Designing a minibinder against a sulfatase N-terminal domain-containing protein

The target is a sulfatase N-terminal domain-containing protein from Pseudomonadota, possibly just one domain of it.

Target sequence: MRFAQQGNNGWTCMDPGGAPMCADKAAMEWAEAWQSKGPAPQKLGFIYMLNGDNGASNTDPYATKETPDNNWVKTGPHVMIVGSEAKAMMQSYPRDAKADPKKPYVMWPGTPYEHLMLPTK

Starting binder, 69 residues: MTKKEAKEELEQAKLMIIMILFGTPGSEKNPELAKKRERLADASREALKTGDEKAIRKLIPVAKEVLAQ

Modelled complex:
């Protein structure tokens, strides 16, 4: 294991497969809900993708690989703002199925797990 | 092991599994890792949905194997 840290403020940092990240407690609760297909938590959560991600479908939260029609996007270093309270923040950002990862955008638009992607470089 | 320690261990197991799934979903270059990742994701989703503590604990070595690739 690369590392895992459960901080005093509920922050956890890990490097799973070259995509190092730090998430607060609310974001981890959101991630558990997303993975279990449960109701999205309301509370805002933050995930710092310190070196970007390894790619994801912008339209299918459960895709495990790129396909020609699943709107695969690889985003550089960014912050994710998650939780249903983030919906108001997302109103001013693109909701296109095919995202431009150089600019802020909404990932998984129209799903319970839609969230704001904020590139930091 | 105390009840508090067992609860903390379970939460650490959930955390590890979720973070690994977060970080390895798109490894197209290694099809064996992709298959292991898909099996981990499927089993993890069911275990998290039901809250099956024994299933979550059994996934720890699988998750560590995926991470070690």

The target's site includes a helical stretch bearing Met28, Glu32, Trp34 and Gln35, nonpolar strand residues such as Met14, Met21, Ile47 and Met80, and loop residues including Pro16 and Asn54. Every structure and binding outcome here is a computational prediction, and none comes from an experiment. Each variant makes one binder edit to the best design so far and is compared with that design.

1. Problem: What does Pro25→Leu do in the loop after the binder's first helix? Solution: Computed binding holds about level, so proline stays. Proline grazes target Gly55, Ala63 and Thr64, whereas leucine rests against target Trp34. Losses elsewhere, including binder Gly23's backbone hydrogen bond to target Asn54, may offset that gain.

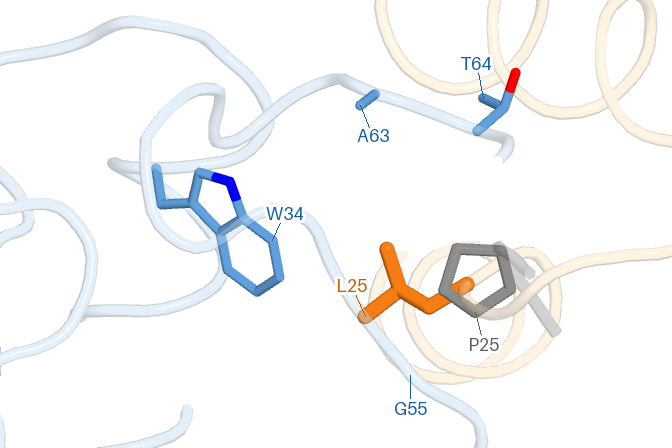
Pro25→Leu, with the old side chain gray, the new one orange, and target Trp34, Gly55, Ala63 and Thr64 blue. Only one of the repeated predictions is pictured each time, with dashes for its possible hydrogen bonds; the text counts only contacts that most of the models share.

2. Problem: How does Gly26→Asp fare in the same loop? Solution: It is predicted to diminish binding and is dropped. Glycine lightly touches target Asn54, Thr64 and Trp72. The variant cannot be placed reliably, so contacts offer no explanation.

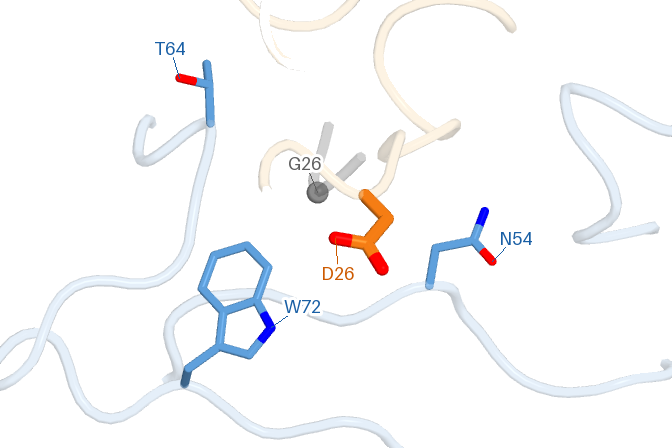
Gly26→Asp, overlaid on the earlier pose, with target Asn54, Thr64 and Trp72.

3. Problem: What follows from Met19→Leu in the first helix? Solution: Predicted binding is essentially unchanged, and methionine remains. Both side chains nestle against target Met14, Met21 and Met28, suggesting that this greasy patch accepts either shape.

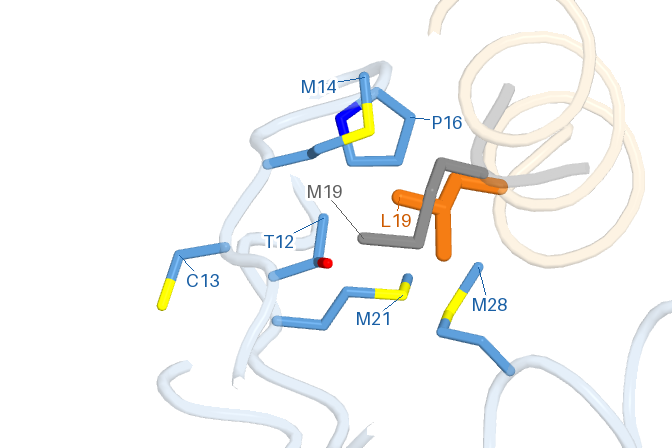
Met19→Leu with target Met14, Met21 and Met28.

4. Problem: What is the effect of Arg45→Thr in the second helix? Solution: Computed binding goes up, and the edit is kept. Arginine lies against target Gln35, Lys37 and Tyr62. Threonine hydrogen-bonds to the backbone and side chain of target Gln35 and contacts target Ser36 and Lys37. The new bonds, and the removal of a positive charge near that lysine, probably help.

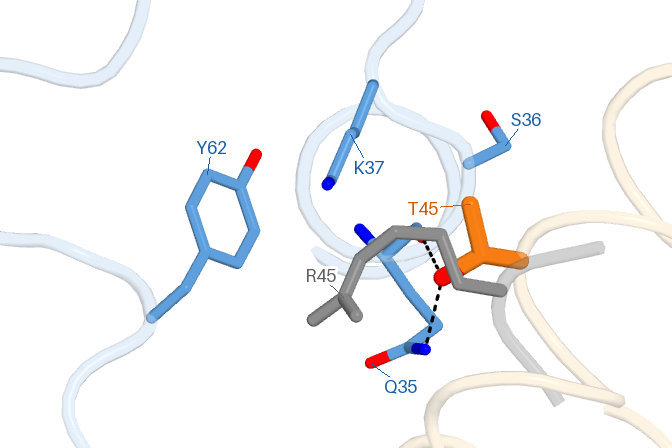
Arg45→Thr with target Gln35, Ser36, Lys37 and Tyr62.

5. Problem: What happens with Ile18→Tyr in the first helix? Solution: Computed binding hardly moves, so isoleucine stays. Tyrosine retains contact with target Met28, Ala31 and Glu32 and adds Gln35. The binder shifts, however, and its gains and losses elsewhere seem to cancel.

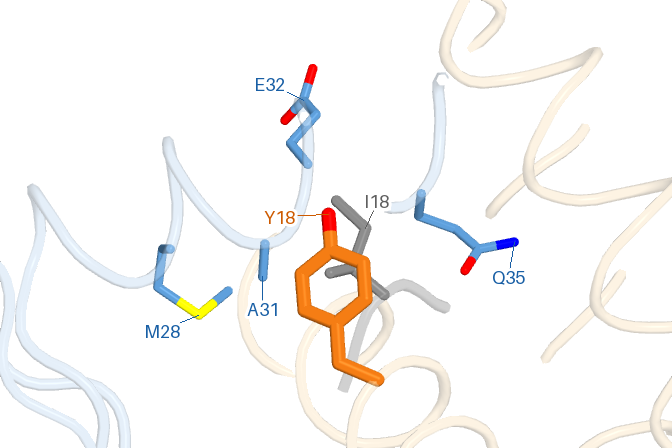
Ile18→Tyr with target Met28, Ala31, Glu32 and Gln35.

6. Problem: How does Leu15→Tyr, one helical turn earlier, compare? Solution: It is predicted to boost binding and carries forward. Both residues lean on target Met28, while binder Glu11 gains a salt bridge to target Lys25. The benefit may therefore be indirect.

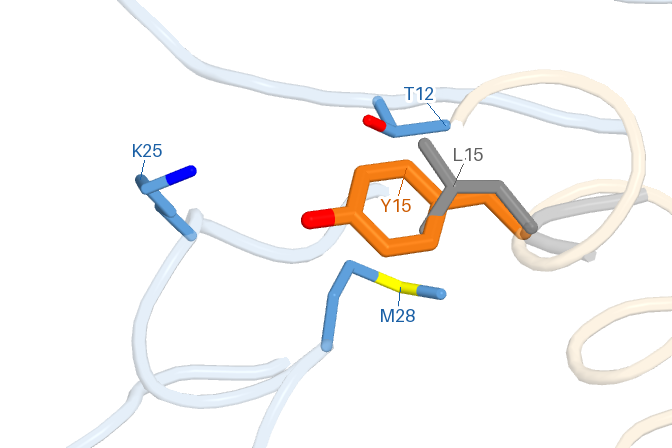
Leu15→Tyr with target Thr12, Lys25 and Met28.

7. Problem: What does Ile20→Thr do in the first helix? Solution: Computed binding goes up, and threonine is adopted. The smaller, more polar side chain trades target Met14 for Pro16. Binder Tyr15 now also meets target Glu29 and hydrogen-bonds to target Glu32, although binder Glu11's salt bridge and some packing disappear. The helix may be settling into a better fit.

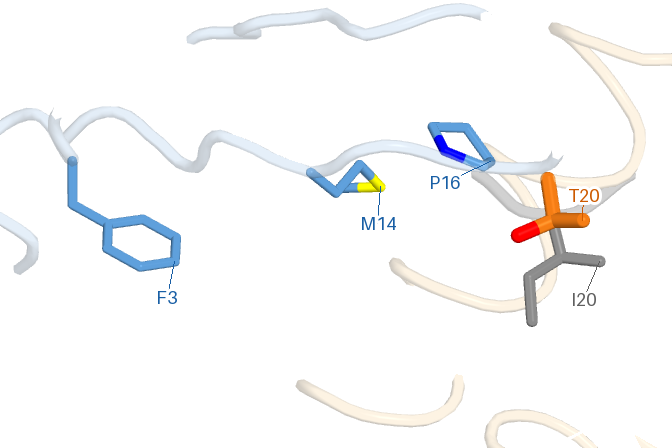
Ile20→Thr with target Phe3, Met14 and Pro16.

8. Problem: What comes of the loop edit Gly26→Thr? Solution: Computed binding goes down, so glycine stays. Of the target residues that glycine brushes, Asn54, Gly55, Thr64 and Trp72, threonine grazes only Thr64. Binder Phe22 loses target Ile47, and binder Ser27 loses target Asn54. Since aspartate also fares worse, the loop may need glycine's backbone freedom.

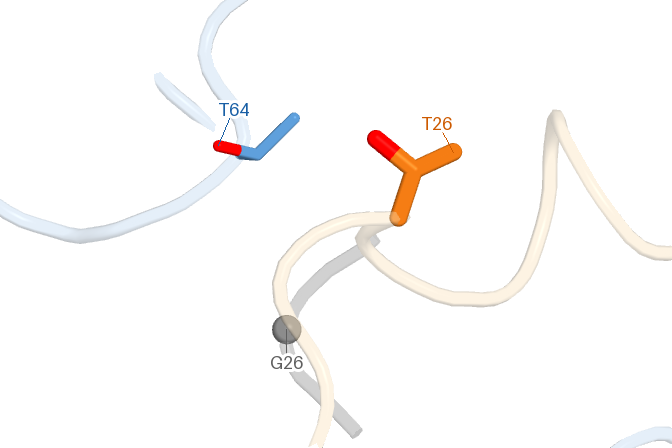
Gly26→Thr, with the old binder overlaid on the new pose, beside target Thr64.

9. Problem: How does Thr24→Lys fare in that loop? Solution: It is predicted to diminish binding greatly and is discarded. Threonine sits against target Pro16, whereas lysine meets target Gly17, and binder Tyr15 loses its hydrogen bond to target Glu32. A long, charged chain seems poorly suited to covering the proline ring.

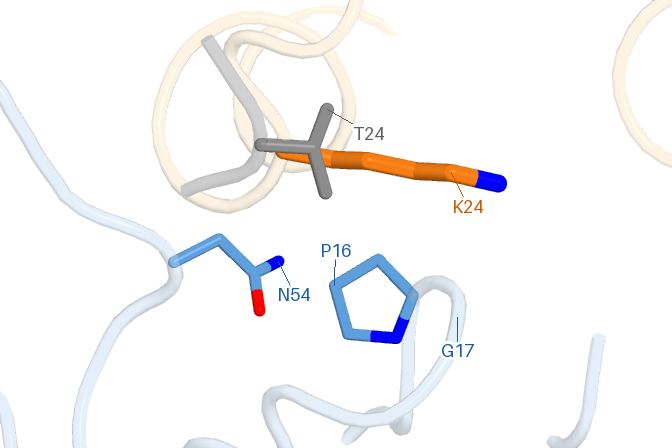
Thr24→Lys with target Pro16, Gly17 and Asn54.

10. Problem: What about Thr24→Asn? Solution: Computed binding goes down, and threonine remains. Asparagine replaces packing against target Pro16 with hydrogen bonds to that residue's backbone and to target Asn54, which loses contact with binder Ser27. Both variants at this position suggest that nonpolar contact with the proline is worth preserving.

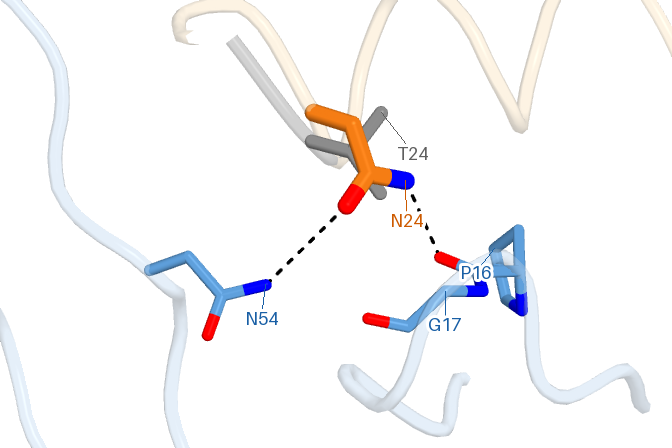
Thr24→Asn with target Pro16, Gly17 and Asn54.

11. Problem: What follows from Ile18→Thr in the first helix? Solution: Computed binding goes down sharply, so the edit is dropped. Isoleucine contacts target Ala31, Glu32 and Gln35, but the variant has no dependable pose to compare. Given that tyrosine is tolerated, this position plausibly needs more nonpolar bulk than threonine offers.

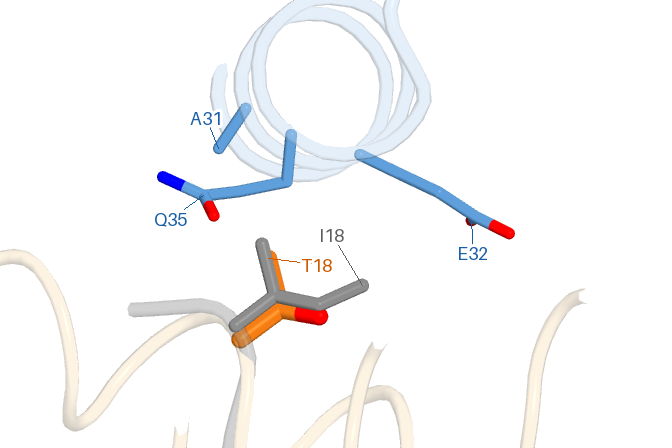
Ile18→Thr with target Ala31, Glu32 and Gln35.

12. Problem: What does Lys14→Asn do in the same helix? Solution: It is predicted to diminish binding severely, and lysine stays. Lysine forms a salt bridge with target Glu32, which short, neutral asparagine cannot reproduce. That is a likely cause, though the variant's placement is uncertain.

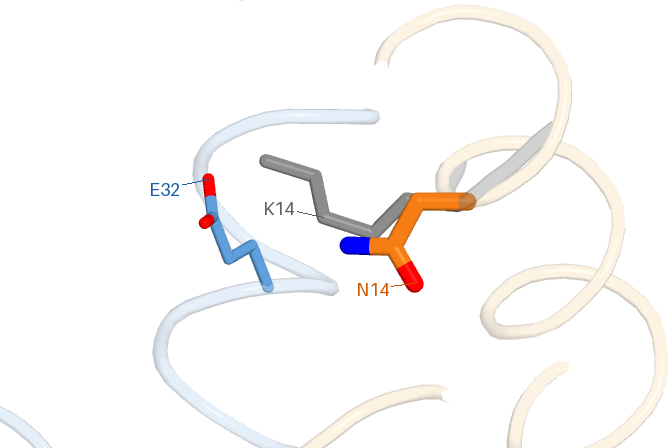
Lys14→Asn, overlaid on the earlier pose, with target Glu32.

13. Problem: How does Phe22→Arg, near that helix's end, compare? Solution: Computed binding goes far down, so phenylalanine is retained. Its ring fits among target Trp30, Trp34, Ile47, Met80 and Trp108. Arginine loses target Trp30 and Ile47 while hydrogen-bonding to His115, probably too little compensation for placing a charge in a hydrophobic pocket.

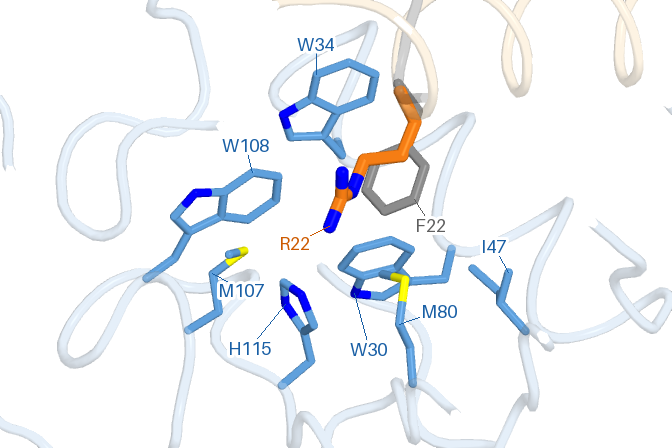
Phe22→Arg with target Trp30, Trp34, Ile47, Met80, Trp108 and His115.

14. Problem: What is the effect of Tyr15→Phe in the first helix? Solution: It is predicted to diminish binding and is set aside. Phenylalanine keeps target Met28 and reaches Thr12, but gives up target Glu29 and Glu32, hydrogen bond included. Binder Met19, Phe22 and Thr24 also lose contacts. The hydroxyl may help orient the ring toward the target's polar helix surface.

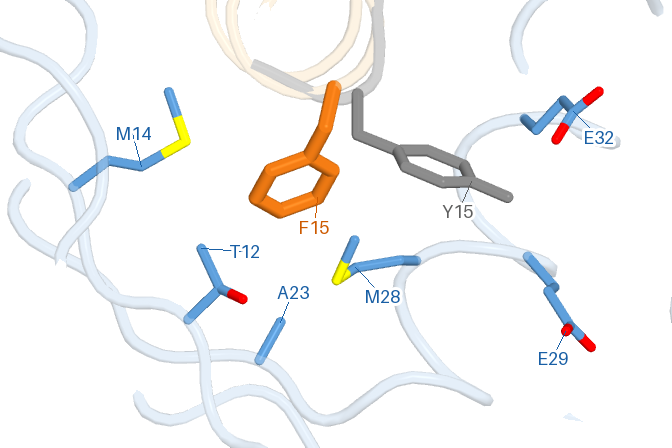
Tyr15→Phe with target Thr12, Met28, Glu29 and Glu32.

15. Problem: What happens with Ala41→His in the second helix? Solution: Computed binding goes down steeply, and alanine stays. Alanine tucks against target Gln35, whereas histidine hydrogen-bonds to target Glu32. Binder Tyr15 loses that glutamate and binder Leu21 loses target Trp34, suggesting that the larger ring disturbs its neighbors.

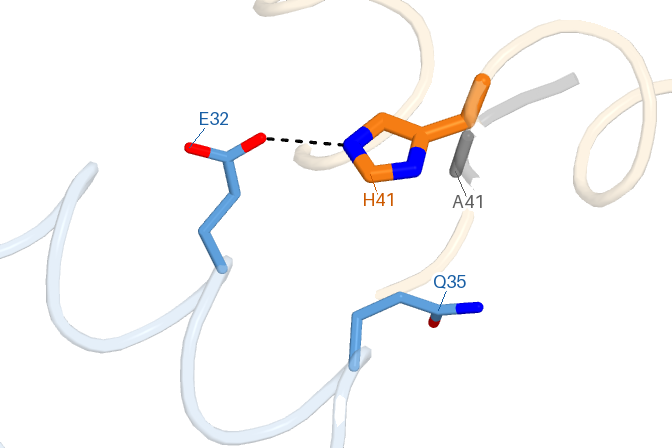
Ala41→His with target Glu32 and Gln35.

16. Problem: What comes of Gly23→Tyr at the first helix's end? Solution: It is predicted to diminish binding greatly, so glycine remains. Glycine skims target Ala19 and Met21. Tyrosine presses against both, plus target Pro16, Met49 and Asp53, and hydrogen-bonds to the target's Ala19 backbone. Yet binder Leu21 and Thr24 lose their respective contacts with target Trp34 and Pro16, so the ring may act as a wedge.

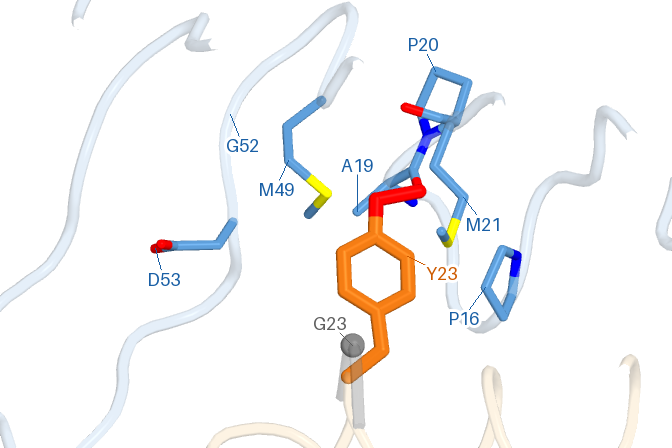
Gly23→Tyr with target Pro16, Ala19, Met21, Met49 and Asp53.

17. Problem: How does Thr45→Arg fare in the second helix? Solution: Computed binding goes up, and arginine is restored. By now threonine only brushes target Glu32. Arginine forms a salt bridge with it and hydrogen-bonds to target Gln35, without its earlier closeness to target Lys37. Binder Tyr15 loses its hydrogen bond, which thus appears dispensable here. The intervening edits seem to have changed which residue suits position 45.

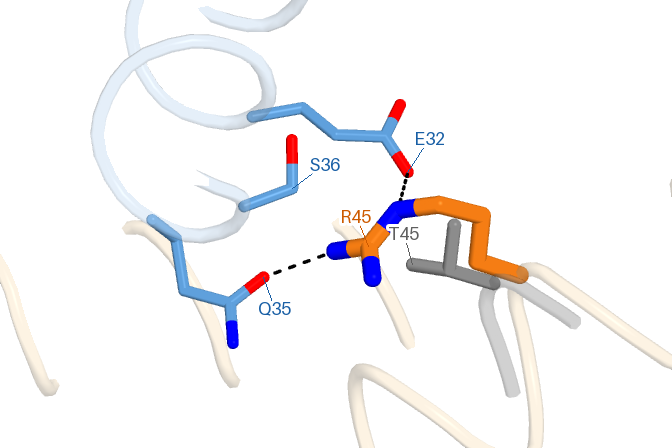
Thr45→Arg with target Glu32, Gln35 and Ser36.

This last variant is the overall best, differing from the start by Leu15→Tyr/Ile20→Thr. Its predicted binding is far better than the starting design's, and its interface is modelled with confidence.

Final sequence: MTKKEAKEELEQAKYMIIMTLFGTPGSEKNPELAKKRERLADASREALKTGDEKAIRKLIPVAKEVLAQ

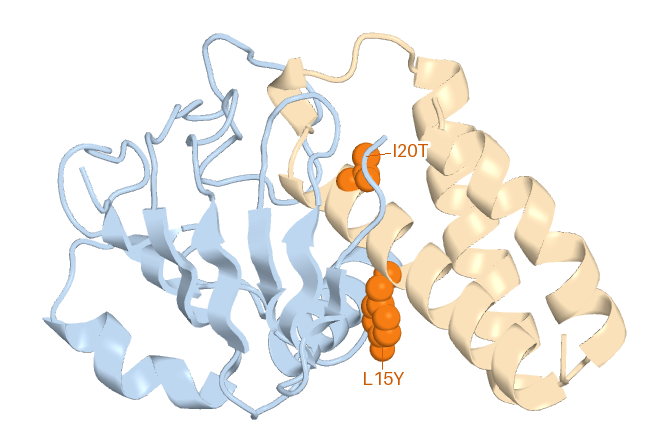
The final complex, with the target pale blue, the binder pale orange and the Leu15→Tyr/Ile20→Thr side chains as orange spheres.

The predictions favor an interface carried by the binder's first helix: aromatic Phe22 in the target's tryptophan-rich pocket, methionine or leucine at position 19 on its methionine patch, and a bulky, largely nonpolar residue at 18. Binder Tyr15 suits the mixed surface around target Met28 and Glu32, while compact threonines at binder positions 20 and 24 cover target Pro16.

They also favor positive charge facing target Glu32, from binder Lys14 and, where it can reach, Arg45, along with hydrogen bonds from the second helix to target Gln35. On the binder, they disfavor charge at position 22, larger residues in place of Gly23, Gly26 or Ala41, and new hydrogen bonds bought at the expense of the first helix's or loop's packing.